Client: The target is human tyrosine-protein phosphatase non-receptor type 20 (PTPN20): IMQEFMALELKNLPGEFNSGNQPSNREKNRYRDILPYDSTRVPLGKSKDYINASYIRIVNCGEEYFYIATQGPLLSTIDDFWQMVLENNSNVIAMITREIEGGIIKCYHYWPISLKKPLELKHFRVFLENYQILQYFIIRMFQVVEKSTGTSHSVKQLQFTKWPDHGTPASADSFIKYIRYARKSHLTGPMVVHCSAGIGRTGVFLCVDVVFCAIVKNCSFNIMDIVAQMREQRSGMVQTKEQYHFCYDIVLEV

The starting nanobody, numbered sequentially, is: QVQLVETGGGLVQPGGSLRLSCTASGFTFSSYRMNWVRQAPGKGLEWLSGISSSGGSTDYEDSVKGRFTISRDNAKNTLYLQMNSLQPDDTAVYFCAKEGSWTLDSYPDYFDSWGQGTQVTVSS

This is the structural model for those sequences.
């Protein structure tokens, strides 16, 4: 396991970060050093505007699994985030962070606070239609309305609330149930998955989701290959050796 | 057919106590983890507490820890919630919820059954 992670870390991947490094886009990045590749970044609208987000396509046993891996939205990028969700017809957002962890802001509260008042954005209105606070995660049902057309889209957000401030969860069971529920909830478009930076916990989610899908279909899988595929499409996916080991730990519990 | 029937709700003053009961039928009660959830007026569902199939392990949401006690009697197919030090914010409909069975190729809702609920009102 450790040798696999070190081999992934030593691999030089070709790719450019020109869009994320443009001066006009630097304020749109939560972390200056965590950027999408130009070739796989998610464009916004016809002008292909910038958001810190990457398309991820993982192939295993002839099946393709499609995701958007992204950072936790900033106050200044909330409109862009919802535009991305709508334009890609995504119906699931997996959020693998609390808004504040250890006194540090990890993600802005980009959704409406209450059932009473929608979130008013420049081009969109987001309604919280229902929520359920569960032991390990929160389910939020949104209706997102584009103001100019009146077109609406249903989005389910699943916020995992039990990732510890340091390391990985001691019990894999809660995270397994979270991932399976997210997969069950998926209907359209790529799953949008984010944590704070969109590479660590997000990478674990994507890896484990693919592995569980393979197990259900009695297909083979290779965690190193899955992580290698992700890293070709967003730099640094599965950020630490502890997170990489956790991918194996979760699979062994199944 | 799975049935869960909650009783024991009512009107109580702040600081008061209530004991809720949930009678289960249509499944092997002793084989499943059971939960209490609530829904306050104009709010979403909130998980409060869970108890293992044997009753040996319990968990609580932080805001009710120390005030609420979950228990079960597997011989009577009954789940209980003892609620002490009730506050106006505890006003809600309280539901008994059966946790779903998990397999990798079965993707249940988090709770696969619950009752119609019992109203708890805390006011002076």
């Amino acid at each position: 396991i450790m040798q696999e992670f070190m081999a992934l870390e030593l691999k030089n991947l070709p790719g450019e970060f020109n869009s994320g490094n443009q001066p006009s886009n630097r304020e749109k990045n939560r972390y200056r050093d965590i950027l999408p590749y130009d070739s796989t970044r998610v464009p916004l609208g016809k002008s292909k505007d910038y958001i810190n987000a990457s398309y991820i396509r993982i192939v295993n046993c002839g099946e393709e699994y499609f995701y958007i891996a992204t950072q936790g939205p900033l106050l200044s990028t909330i409109d862009d985030f919802w535009q991305m969700v709508l334009e890609n017809n995504s119906n699931v957002i997996a959020m693998i962070t609390r808004e504040i962890e250890g006194g540090i802001i990890k993600c802005y509260h980009y959704w409406p606070i209450s059932l009473k008042k929608p979130l008013e954005l420049k081009h969109f209105r987001v309604f919280l239609e229902n929520y359920q606070i569960l032991q390990y995660f929160i389910i939020r049902m949104f209706q997102v309305v584009e103001k100019s057309t009146g077109t609406s889209h249903s989005v389910k957000q699943l916020q995992f609330t039990k990732w510890p401030d340091h390391g990985t969860p001691a019990s894999a069971d809660s995270f397994i149930k979270y991932i399976r529920y997210a997969r069950k909830s998926h209907l359209t478009g790529p799953m949008v998955v984010h944590c704070s930076a969109g590479i660590g916990r997000t990478g674990v989610f994507l890896c484990v989701d693919v592995v569980f899908c393979a197990i259900v279909k009695n297909c083979s899988f290779n965690i190193m290959d899955i992580v290698a595929q992700m890293r070709e499409q967003r730099s640094g996916m599965v950020q630490t050796k502890e997170q990489y080991h956790f991918c194996y730990d979760i699979v062994l519990e199944v | 057919q799975v049935q869960l029937v909650e009783t024991g709700g009512g009107l109580v003053q702040p600081g008061g106590s209530l004991r809720l009961s949930c009678t289960a039928s249509g499944f092997t009660f002793s084989s499943y983890r059971m939960n209490w959830v609530r829904q306050a007026p104009g709010k979403g569902l909130e998980w409060l507490s869970g108890i293992s199939s044997s009753g040996g392990s319990t968990d609580y949401e932080d805001s009710v820890k120390g005030r609420f006690t979950i228990s079960r009697d597997n011989a009577k197919n009954t789940l209980y919630l003892q609620m002490n030090s009730l506050q106006p914010d505890d006003t809600a409909v309280y539901f008994c919820a059966k946790e779903g069975s998990w397999t990798l190729d079965s993707y249940p809702d988090y709770f696969d059954s619950w009752g119609q609920g019992t109203q708890v009102t805390v006011s002076s």

Consultant: None of these binders has been made or tested; their structures and binding effects are predictions.

Client: What happens when the binder takes W102Y, P108Q and Y110H together?

Consultant: This mutant is predicted to bind far worse than the starting design, which remains the running best. In the original CDR3, W102 rests against target K177, P108 grazes target Y181 and K184, and Y110 lies against target L134 and F137. The mutant cannot be placed reliably on the target, so its contacts are unknown. Smaller aromatic rings may cover this surface less well, but no single substitution can be blamed.

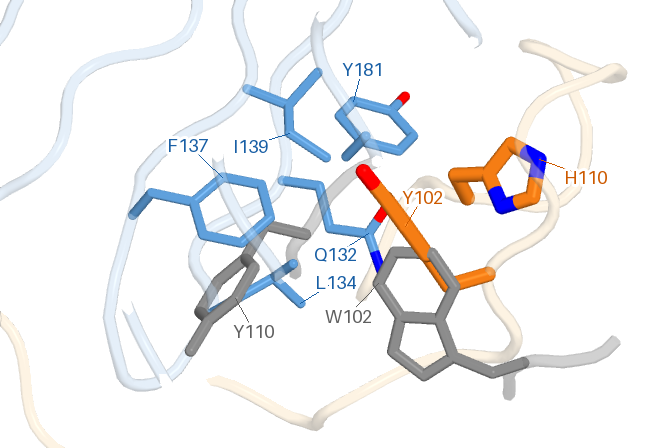
W102Y and Y110H near target L134, F137 and Y181, with the old binder overlaid on the new pose, old side chains gray, new ones orange and target residues blue. These views use one predicted model apiece and draw its polar contacts as dashes; the description keeps to bonds found in a majority of the models.

Client: What about L45R in the framework?

Consultant: Predicted affinity increases, and L45R is carried forward. Binder L45 forms backbone-to-backbone hydrogen bonds with Y131 and I133 on a target strand and leans on target Q132. Arginine keeps that pairing but loses the Q132 contact, while binder L104 gains contact with target V216. Arginine has no new partner to explain the gain, though the pairing apparently does not need leucine.

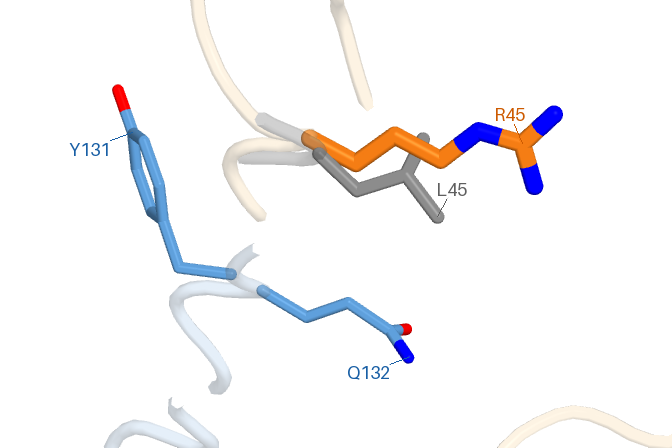
L45R beside target Y131 and Q132.

Client: How does Y110W in CDR3 fare?

Consultant: It is predicted to be neutral, so the running best keeps tyrosine. Tryptophan still covers target L134 and F137 and also reaches target K177. However, the salt bridge from binder E99 to K177 disappears, and binder L104 loses target I215 and V216. The larger ring's extra contact may be offset by these losses.

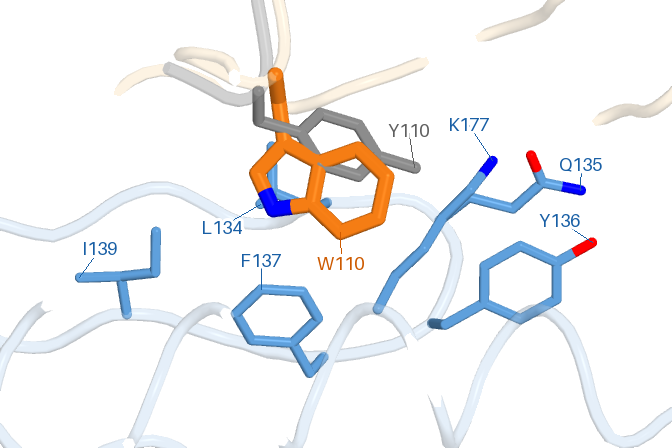
Y110W among target L134, F137 and K177.

Client: And Y107F, in the same loop?

Consultant: Y107F is predicted to strengthen binding slightly and joins the running best. Tyrosine lies against R180 and K184 on a target helix. Phenylalanine contacts target K177, Y181 and K184, with a backbone hydrogen bond to K184, while binder L104 loses target V216. Removing the hydroxyl may let the ring settle better among the aromatic Y181 and the lysines' hydrocarbon stems.

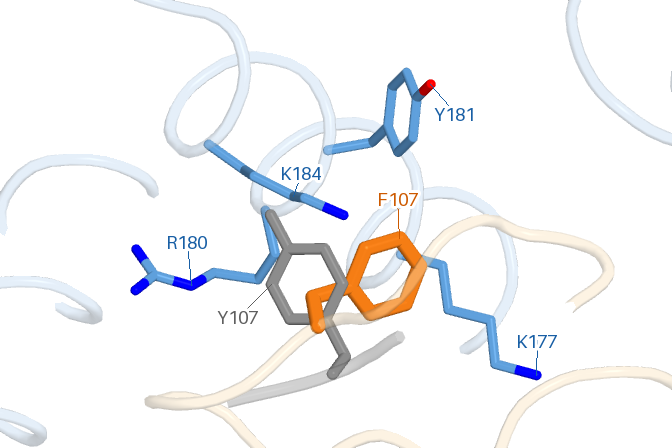
Y107F with target K177, R180, Y181 and K184.

Client: What do the framework substitutions Q82L and Q87K do?

Consultant: Predicted affinity is essentially unchanged, and neither is kept. Neither position touches the target consistently, before or after. Elsewhere, binder L104 regains target V216 and binder F107 loses target Y181, which may be an even trade.

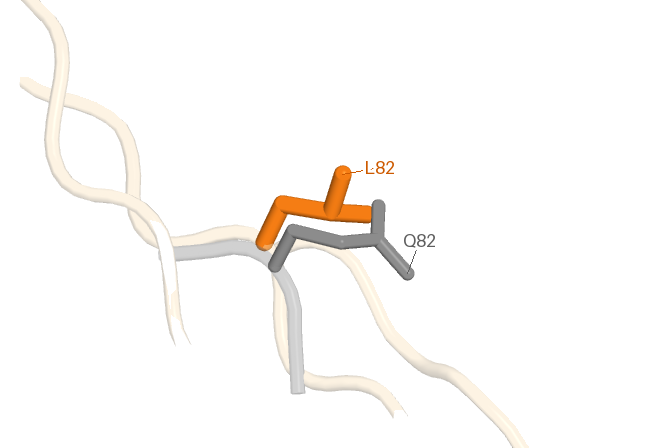
Q82L, with no target residue close enough to draw.

Client: What is the effect of L104D with P108W in CDR3?

Consultant: The pair is predicted to weaken binding and is dropped. Binder L104 nestles against target R180, F212, I215 and V254, and its backbone hydrogen-bonds to R180. Aspartate gives all this up and merely brushes target K184. At binder position 108, proline's backbone hydrogen bond to K184 gives way to glancing tryptophan contacts with target Y181 and K184.

Binder W102 picks up target R180, F212 and V254, apparently without making up the loss. A charged side chain probably suits this largely hydrophobic patch poorly, although replacing a rigid proline could also reshape the loop.

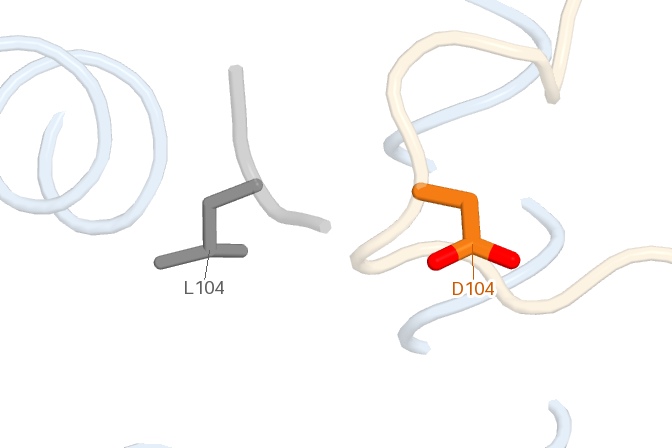
L104D, with the old binder overlaid on the new pose and no target residue near enough to draw.

Client: How about the neighboring substitution D105W?

Consultant: The mutant is predicted to bind about as well as the running best, so aspartate stays. Binder D105 touches target V216; tryptophan adds target I215, while binder F107 loses target Y181. Extra hydrophobic bulk seems to offer little here.

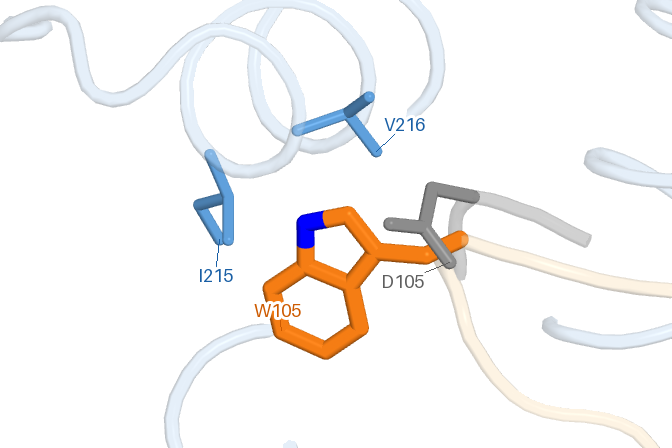
D105W beside target I215 and V216.

Client: What comes of combining K43E, S71A and L104F?

Consultant: Together they are predicted to be neutral, and the running best stands. In the framework, binder K43 only skims target L115 and Y131, whereas glutamate hydrogen-bonds to Y131. Binder position 71 has no lasting contact either way.

Phenylalanine at 104 keeps target I215, V254 and the backbone bond to R180, but trades packing against R180 and F212 for V216. The backbones of binder T103 and S106 also bond to R180, and binder F107 exchanges target Y181 for R183. The patch seems to accept another hydrophobic residue, though the accompanying substitutions could mask a cost.

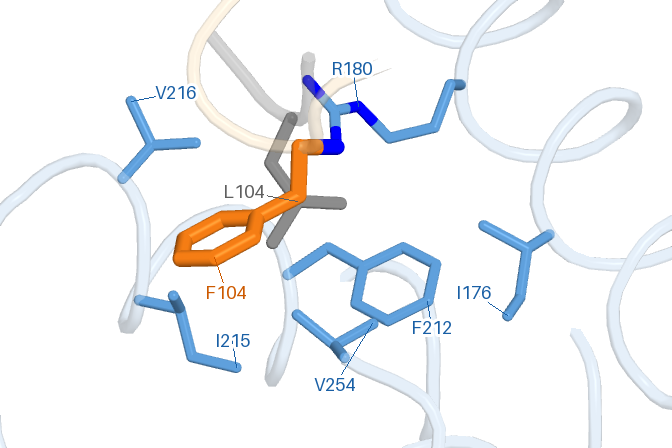
L104F among target R180, F212, I215, V216 and V254.

Client: And K43E with P88S and F107L?

Consultant: This combination is predicted to be beneficial, and all three enter the running best alongside L45R. Binder E43 again hydrogen-bonds to target Y131, while framework position 88 makes no stable contact as either residue. Leucine at 107 retains target Y181 and K184, including the backbone bond, and swaps K177 for R180.

The backbones of binder P108 and Y110 now hydrogen-bond to target Y181, and Y110 also rests against it. The smaller leucine may let CDR3 sit closer to the helix, but this mutant does not isolate its contribution.

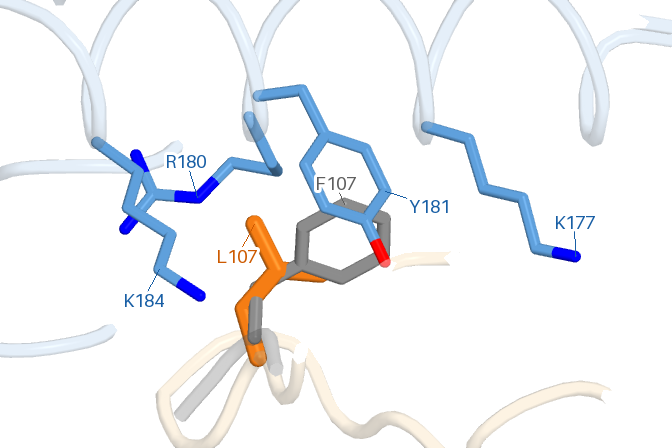
F107L with target K177, R180, Y181 and K184.

Client: What about N35S in CDR1, with Q82L and F95Y in the framework?

Consultant: Predicted affinity decreases, so none is adopted. These positions have no persistent target contact in either design. Even so, the salt bridge between binder E99 and target K177 is lost, as is the packing of binder D59 against target Q135 and binder L107 against target K184. An indirect change in how the loops are supported is plausible, but its source is unclear.

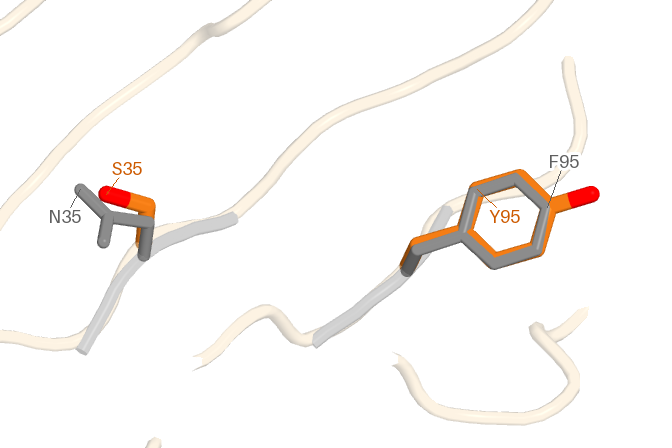
N35S and F95Y, with no target residue close enough to show.

Client: How does E99Q in CDR3 compare?

Consultant: It is predicted to be strongly deleterious, and glutamate stays. Binder E99 forms a salt bridge with target K177; glutamine, similar in size but uncharged, finds no regular partner. Binder L104 also loses its hold on target R180, and binder D105 leaves target V216, although binder P108 gains a backbone bond to target K184. The charge probably helps position the loop. Since Y110W loses the same bridge without a net penalty, the bridge alone may not explain the drop.

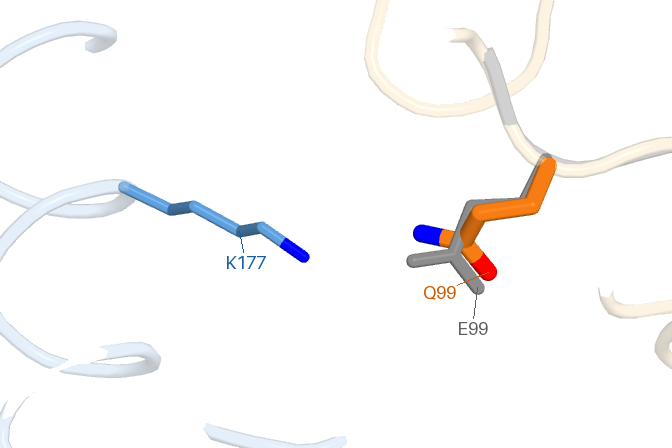
E99Q near target K177.

Client: What happens with F95Y and D105Y?

Consultant: Predicted binding stays about level, leaving the running best unchanged. Binder position 95 still makes no consistent contact, and tyrosine at 105 touches target V216 as aspartate does. Target Y181 loses its packing with binder L107 and its bonds to the P108 and Y110 backbones, while P108 bonds to target K184 instead. The Y181 contacts therefore seem at least partly replaceable.

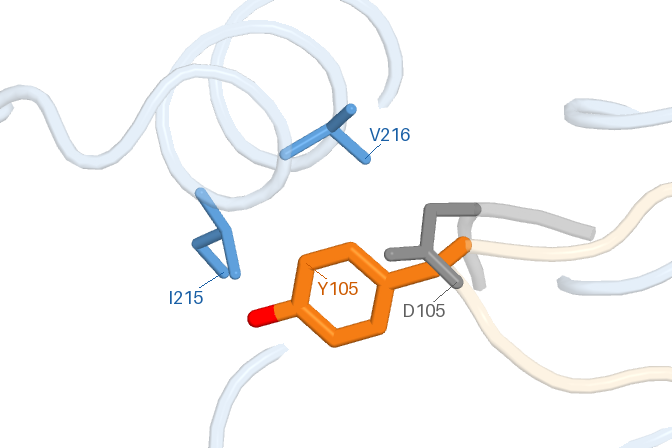
D105Y beside target I215 and V216.

Client: And Q87K by itself?

Consultant: This mutant is predicted to bind worse and is set aside. Neither residue at this framework position engages the target steadily. Yet binder D59 loses its hydrogen bond to target Q135, binder L107 loses target R180, and binder P108 loses its backbone bond to target Y181. The contacts do not explain how the substitution causes this.

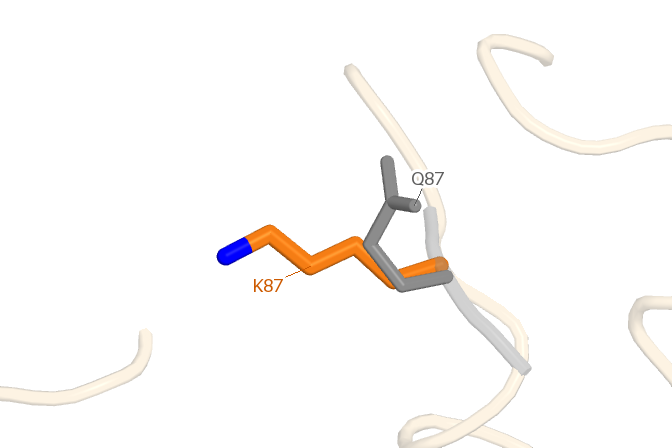
Q87K, with no target residue within drawing range.

Client: What if Q87K comes with V5Q and D105Y?

Consultant: The net effect is predicted to be neutral, and the running best is retained. Framework positions 5 and 87 lack stable target contacts before and after, and binder position 105 still meets target V216. Binder W102, P108 and Y110 gain contacts with target R180, K184 and K177, respectively. Meanwhile, binder D59 loses its bond to target Q135, and binder L107 and P108 lose target Y181. The other substitutions may offset Q87K, but their roles cannot be separated.

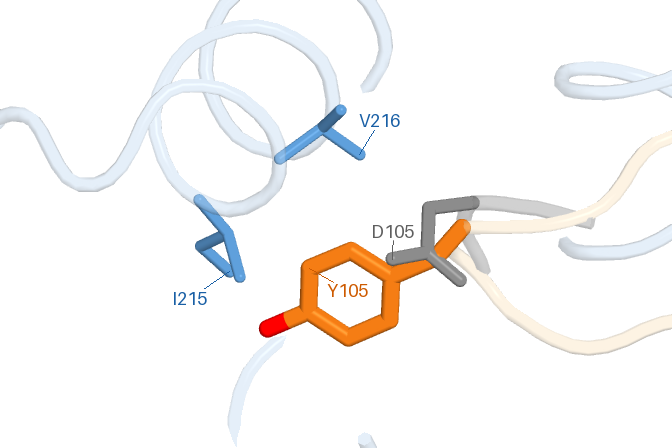
D105Y with target I215 and V216 alongside.

Client: Which design is best overall?

Consultant: The one carrying K43E, L45R, P88S and Y107L, which is predicted to bind far better than the start and has a confidently modelled interface: QVQLVETGGGLVQPGGSLRLSCTASGFTFSSYRMNWVRQAPGEGREWLSGISSSGGSTDYEDSVKGRFTISRDNAKNTLYLQMNSLQSDDTAVYFCAKEGSWTLDSLPDYFDSWGQGTQVTVSS

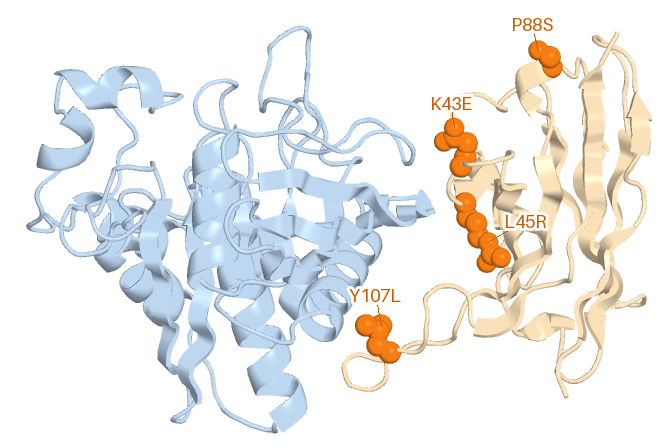
The final complex, with the target pale blue, the binder pale orange and side chains that differ from the start as orange spheres.

Client: What does this target want from a binder?

Consultant: Along the target strand, the predictions favor backbone pairing of binder R45 and W47 with target I133, and of R45 with target Y131. Binder E43 and G44 add hydrogen bonds to Y131, while the polar binder residues R33 and D59 hold target Q135.

In CDR3, they favor a negative charge at 99 facing target K177, and a hydrophobic residue at 104 against target F212, I215, V216 and V254. A nonpolar residue at 107 suits the target helix around Y181, with leucine supported only in combination. The best model also has binder W102 against target I176 and K177, binder D109 paired with target K184, and a large aromatic at 110 over target L134 and F137.

The predictions argue against neutralizing binder E99, combining a charge at 104 with tryptophan at 108, or changing 102, 108 and 110 together as tried here. Extra bulk at 105 or 110 brings no predicted gain, and even substitutions without target contacts, such as Q87K, can lower predicted affinity.